The target is a putative phage head-tail adaptor.

Target sequence: MADNRSAGSLYYKVALYKREMVSDGMGNEVGQWVEQFQTRAEFIHLRGGESVLAARLQGKHTQVIRVRNSSNTRLISTDWMLRDVRTGKSFNIRDIEHEVNRQFISLTCESGVATG

Starting minibinder: PDAAEVRRVLRELAEAAEELRRSGSMRAADAMIRYLQGYSLDVLREALRVVRRMKENARTSDGRFDLQEAEEMVEQAIDLKEQQ

Structure prediction before any mutation:
Amino acid sequence: MADNRSAGSLYYKVALYKREMVSDGMGNEVGQWVEQFQTRAEFIHLRGGESVLAARLQGKHTQVIRVRNSSNTRLISTDWMLRDVRTGKSFNIRDIEHEVNRQFISLTCESGVATG
Amino acid sequence: PDAAEVRRVLRELAEAAEELRRSGSMRAADAMIRYLQGYSLDVLREALRVVRRMKENARTSDGRFDLQEAEEMVEQAIDLKEQQ
Repeated sequence: MADNRSAGSLYYKVALYKREMVSDGMGNEVGQWVEQFQTRAEFIHLRGGESVLAARLQGKHTQVIRVRNSSNTRLISTDWMLRDVRTGKSFNIRDIEHEVNRQFISLTCESGVATG
Repeated sequence: PDAAEVRRVLRELAEAAEELRRSGSMRAADAMIRYLQGYSLDVLREALRVVRRMKENARTSDGRFDLQEAEEMVEQAIDLKEQQ
């Protein structure tokens, strides 16, 4: 039952969105979040550190979200948005780390502030 | 590539995708990826082509997601074998 390797081993489904410019039908372009794909993700529980604490005191909630390295997830960039499909909670992607063994990509995400 | 091996890979991928849906555990995908590394690159590349074609033709979002998961498992197995 217990998995000591990961506190965030629960399986989640997340949706990745890219901001794309689309026509409003009047000659203008407006930005919209366009779903690119969904994938399964591990939500990693952050263990205490001063940077995590400082972010929470500012009303920011940092979440590391780990996805499998694939032709889809390699397209993720920091101007994309991630949404937990079950809860609808949205995250801004602040940093992207490709793990050395190329099996996973770690996304450092933030929520708790207004997203556009 | 050996057609019987390609069919076996496709069958195992379908079963793994169903297990992932039921269990919700990324460990099932990891186990399948390790298993797939036992096949030749030629077999895995052919399986990947078939999975991608099936994904293009998928008629439901659940079916498309299962095929995307299968695609991801085969892609990673190929990537890991190419690193060796």

All structures and binding outcomes here come from computation, and none is measured.

## Candidate 1

Mutating the binder's Met26 to Glu and Gln68 to Arg makes predicted binding far weaker, and no reliable bound structure emerges. In the starting design, Met26 on the second helix rests against target Tyr11 and Glu42, while Gln68 on the fourth helix hydrogen-bonds to the backbone of target Gln38. A carboxylate beside Glu42 may be repelled, but either mutation could be responsible.

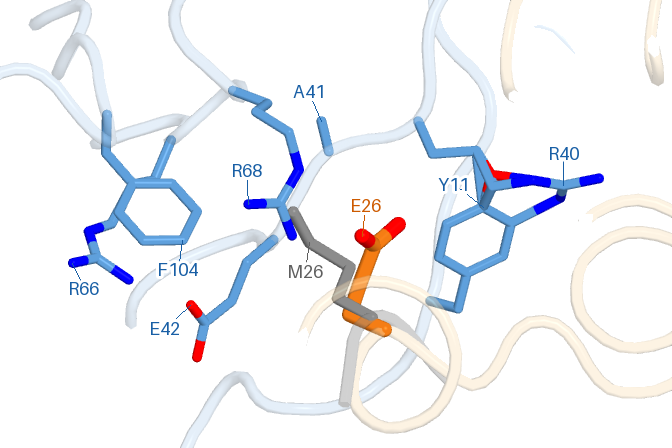
Met26 to Glu, overlaid on the earlier pose near target Tyr11 and Glu42, with the old side chain gray, the new one orange and target residues blue. These views use one predicted model apiece and draw its polar contacts as dashes; the description keeps to bonds found in a majority of the models.

## Candidate 2

Leu20 to Phe with Ile33 to Leu scores far below the starting design. Leu20, on the first helix, only grazes target Arg40, and Ile33, on the second, lies against target Arg68. Both sites stay hydrophobic, so shape may be the problem, though the complex is too uncertain to show it.

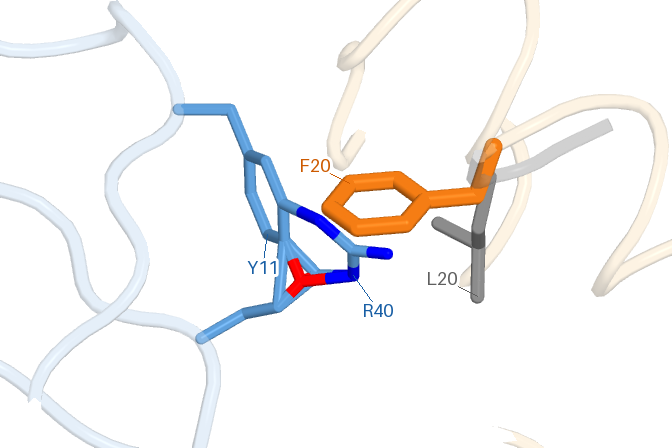
Leu20 to Phe, overlaid on the earlier pose near target Tyr11 and Arg40.

## Candidate 3

Ala16 to Met is predicted to be helpful and becomes the running best. Neither residue makes a lasting target contact from this first-helix site, so the effect is probably indirect, perhaps through the binder's own packing. Elsewhere, Met26 gains contact with target Phe104, Glu71 hydrogen-bonds to target Asn72, and Gln68 leaves the target's Gln38 backbone for that same asparagine.

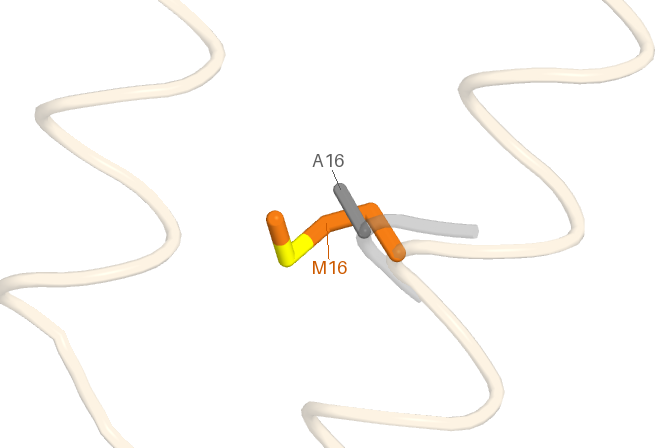
Ala16 to Met, with no target residue near enough to draw.

## Candidate 4

Arg22 to Lys with Glu75 to Arg is expected to reduce affinity sharply, leaving no dependable pose. Arg22 has no stable partner on the target, whereas Glu75 hydrogen-bonds to both the side chain and backbone of target Ser71. Arginine cannot accept those bonds and would bring positive charge near target Arg74, making it the likelier cause.

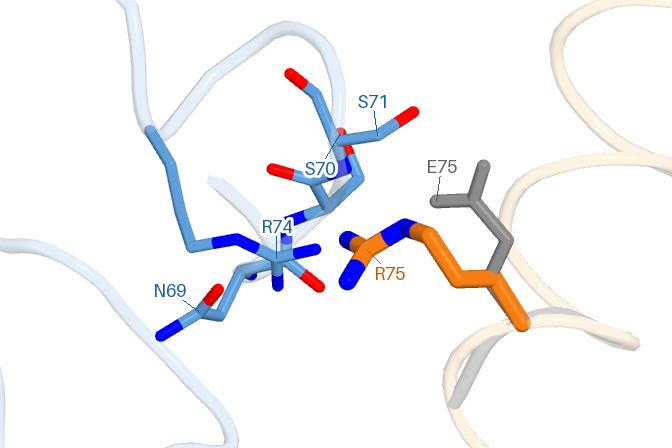
Glu75 to Arg, overlaid on the earlier pose near target Ser71 and Arg74.

## Candidate 5

Ser23 to Asn is predicted to be harmless, scoring about level with the running best, and is not kept. Neither small polar side chain engages the target consistently from this loop position.

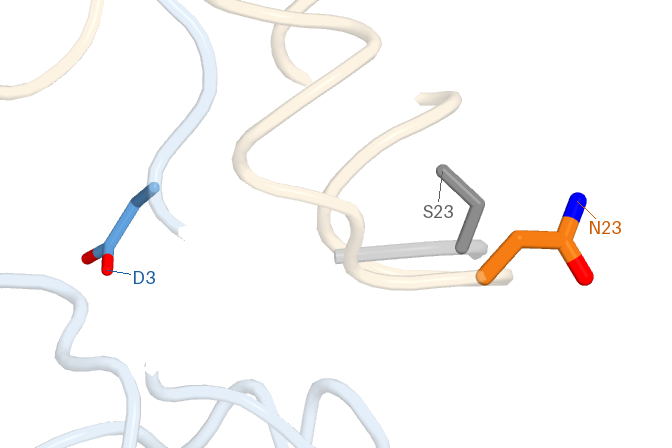
Ser23 to Asn, with target Asp3 nearby.

## Candidate 6

With Phe65 to Ala and Gln68 to Asn, predicted binding is weaker. The Phe65 ring covers target Lys13, Gln38, Thr39 and Arg40, while alanine only skims Lys13 and Gln38. The shorter Asn68 loses the hydrogen bond to target Asn72, and Met26 slips off target Phe104. Losing the ring's broad surface plausibly matters, although its share is not isolated.

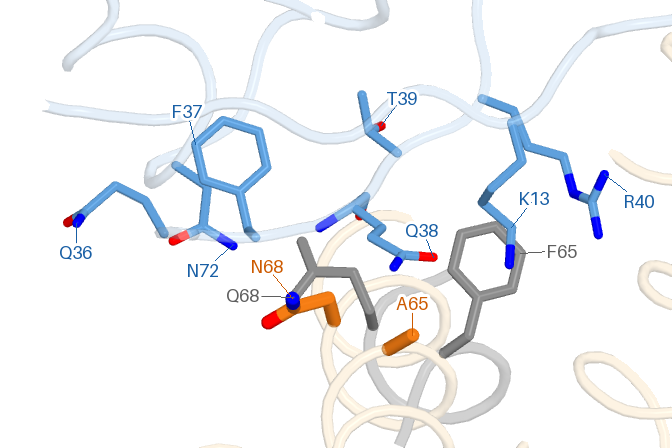
Phe65 to Ala and Gln68 to Asn, beside target Lys13, Gln38, Thr39, Arg40 and Asn72.

## Candidate 7

Leu20 to Asn with Glu75 to Ala is predicted to be very harmful, and the binder has no trustworthy placement. In the running best, the backbone of Leu20 hydrogen-bonds to target Arg40. Asparagine could keep that bond but offers less nonpolar surface, while Ala75 has no side-chain acceptor for target Ser71. Either loss could contribute.

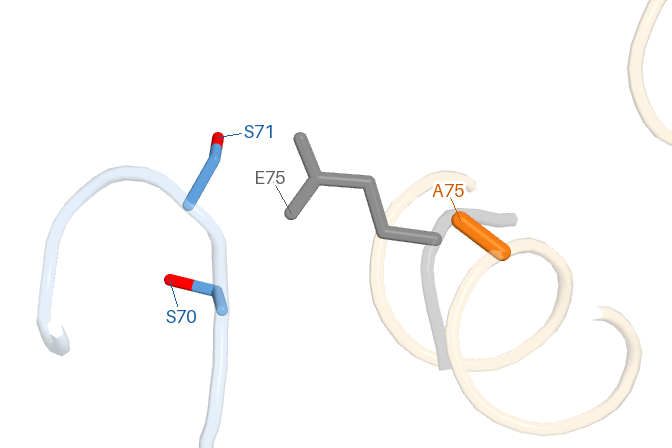
Glu75 to Ala, beside target Ser70 and Ser71.

## Candidate 8

Ala28 to Leu with Gln68 to Met scores above the running best, and both mutations carry forward. Position 28, on the second helix, stays clear of the target. Met68 trades the hydrogen bond to target Asn72 for contact with target Phe37, whose ring suits a flexible, nonpolar side chain. The gain could come from this contact or indirectly from Leu28.

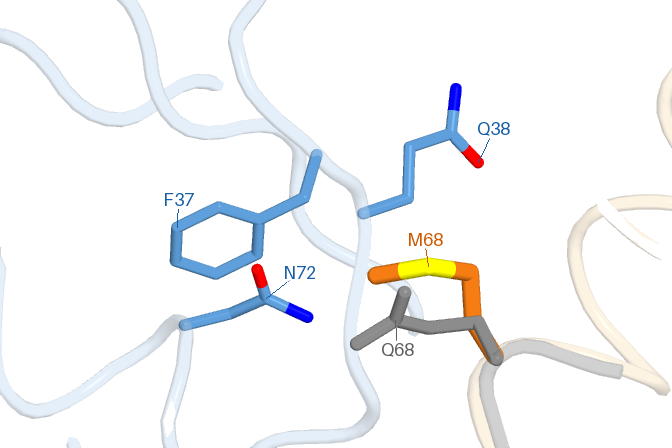
Gln68 to Met, near target Phe37, Gln38 and Asn72.

## Candidate 9

Leu20 to Ile with Gly24 to Pro is expected to enhance affinity, giving a new running best. Both positions go from brushing target Arg40 to nestling against it. Met68 also gains contact with target Gln38, and Glu72 with target Arg68. Arginine's long side chain offers a surface for compact nonpolar residues, and proline may stiffen the binder's loop, but the two contributions cannot be separated.

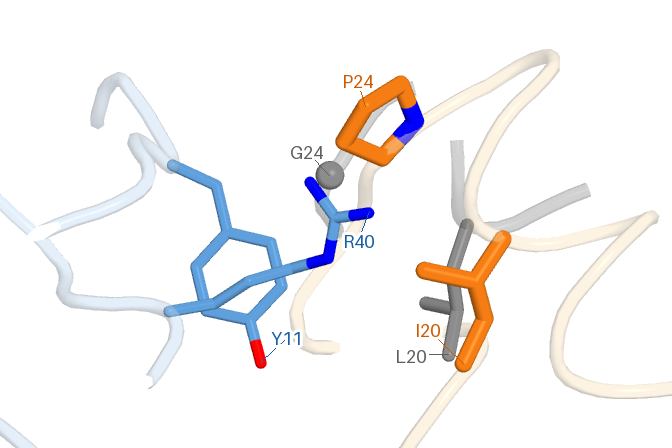
Gly24 to Pro and Leu20 to Ile, beside target Tyr11 and Arg40.

## Candidate 10

Met68 to Lys alone makes predicted binding far weaker, with no convincing complex. Methionine lies against target Phe37 and Gln38. Lysine is similarly long and flexible, so its positive charge is the likely difficulty, which would also fit Arg68 in the first candidate.

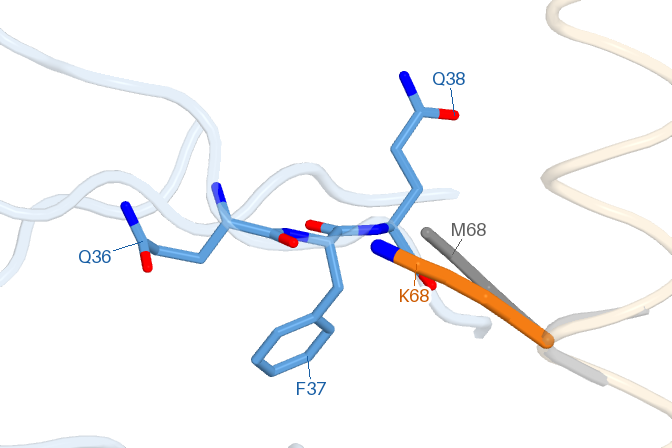
Met68 to Lys, overlaid on the earlier pose near target Phe37 and Gln38.

## Candidate 11

Ile20 to Glu with Glu71 to Arg scores below the running best. Glu20 makes only glancing contact with target Tyr11 and Arg40, forming no salt bridge to replace the isoleucine's packing. Arg71 hydrogen-bonds to target Ser71 in place of Asn72. Packing also loosens at the binder's Met68, Glu72 and Glu75, suggesting a poorer fit along the fourth helix.

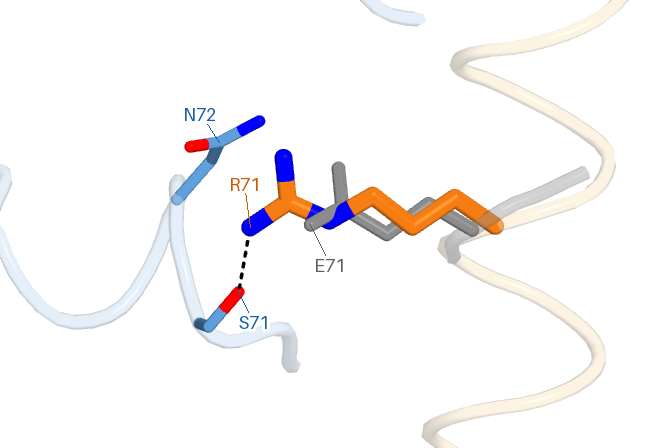
Glu71 to Arg, beside target Ser71 and Asn72.

## Candidate 12

Pro24 to Met with Glu71 to Asn is predicted to be harmful. Met24 leaves target Arg40 for target Tyr11, adding a hydrogen bond between their backbones. The shorter Asn71 no longer holds target Asn72, while Met68 loses its contact with target Gln38 and Glu72 its contact with target Arg68. The new interactions apparently do not repay these losses.

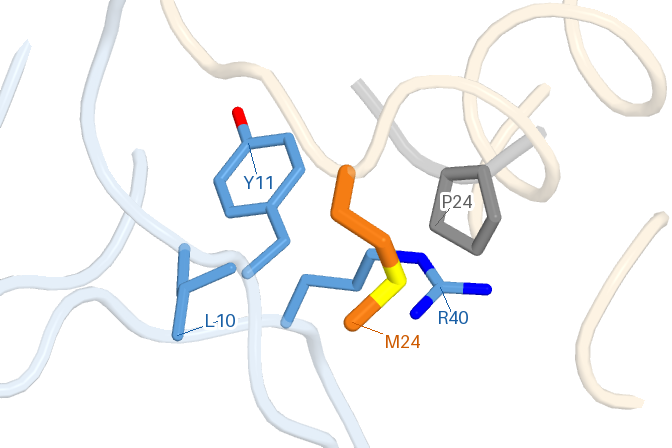
Pro24 to Met, near target Leu10, Tyr11 and Arg40.

## Candidate 13

Returning Met68 to Gln leaves predicted binding about the same, and the running best keeps methionine. Glutamine gives up packing against target Phe37 and Gln38 but restores the hydrogen bond to target Asn72, while Glu72 loses contact with target Arg68. Either long, neutral side chain seems to serve, which hints that Leu28 contributed to the earlier gain.

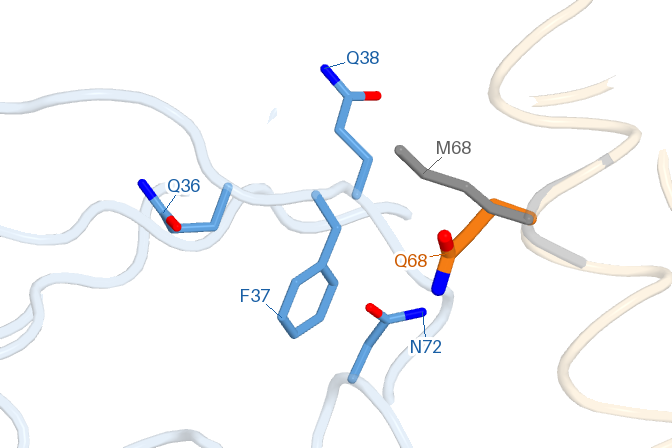
Met68 to Gln, near target Phe37, Gln38 and Asn72.

## Candidate 14

Ala29 to Lys with Glu71 to Gln is expected to reduce affinity greatly, and no credible pose results. Ala29, on the second helix, sits at the edge of contact with target Tyr11 and Arg68, where lysine could crowd the interface and repel the arginine. Gln71 could in principle still hydrogen-bond to target Asn72, so suspicion leans toward Lys29, without proof.

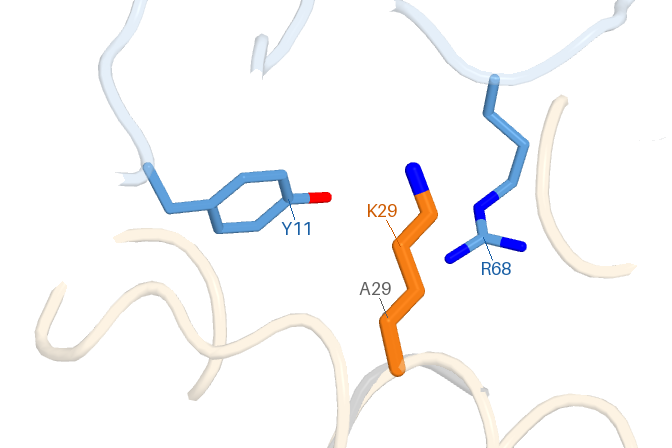
Ala29 to Lys, overlaid on the earlier pose near target Tyr11 and Arg68.

## Candidate 15

On its own, Pro24 to Phe scores far below the running best. Despite its size, phenylalanine only brushes target Tyr11 and Arg40. Ile20 also comes away from that arginine, and Glu72 from target Arg68. The loop probably depends on proline's compact shape or restricted backbone, a reading consistent with the Met24 candidate.

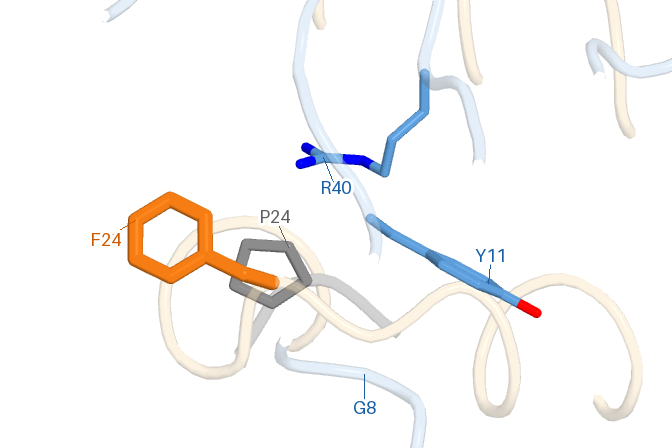
Pro24 to Phe, near target Gly8, Tyr11 and Arg40.

## Candidate 16

Ser25 to Trp with Met68 to Asn is predicted to be strongly harmful. Where the loop serine just reaches target Tyr11, tryptophan lies against both Tyr11 and Arg40. Asn68 exchanges methionine's packing for hydrogen bonds to target Asn72 and the Gln38 backbone. Met26 gains target Ala41, and Glu72 loses contact with target Arg68. These contacts do not explain so large a drop.

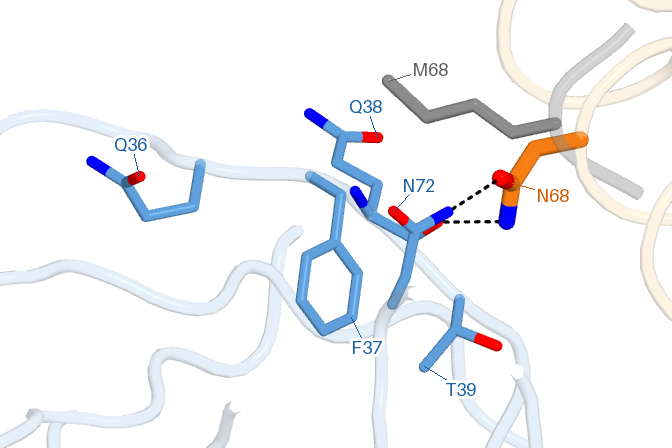
Met68 to Asn, near target Phe37, Gln38 and Asn72.

## The final design

Candidate 9 is the best overall, carrying Ala16 to Met, Leu20 to Ile, Gly24 to Pro, Ala28 to Leu and Gln68 to Met. It scores far above the starting design, and its interface is predicted with confidence.

Final sequence: PDAAEVRRVLRELAEMAEEIRRSPSMRLADAMIRYLQGYSLDVLREALRVVRRMKENARTSDGRFDLMEAEEMVEQAIDLKEQQ

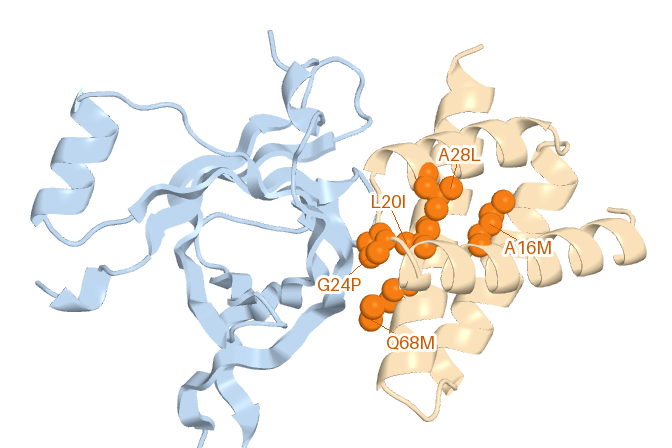
The final complex, with the target pale blue, the binder pale orange and side chains that differ from the start as orange spheres.

## What the target wants

The predictions favor nonpolar cover for the target's strands. The binder's Ile20, Pro24 and Phe65 gather around target Arg40, Met26 meets target Tyr11 and Phe104, and Ile33 meets target Arg68. Binder position 68 suits a long, neutral side chain, either Met or Gln. Away from the interface, Met16 is helpful and Leu28 may be.

The modelled interface also pairs acidic binder residues with the target's arginines: Asp30 with Arg68, Glu69 with Arg40, and Asp79 with Arg74. Binder Glu71, Glu72 and Glu75 hydrogen-bond to target Asn72, Thr39 and Ser71, respectively. Binder Gln76 bonds to target Arg68 and Gln103, and binder Leu80 rests against the latter. Of these residues, only Glu71 and Glu75 are varied, always alongside another mutation.

The clearest things to avoid in the binder are lysine at 68 and phenylalanine at 24, each predicted to be very harmful alone. Paired mutations argue more tentatively against positive charge at 29, 71 or 75, polar residues at 20, an acid at 26, asparagine at 68, tryptophan at 25, and trimming Phe65 or Glu75. Added contacts alone do not guarantee stronger predicted binding, and the predictions favor keeping the loop compact beside target Arg40.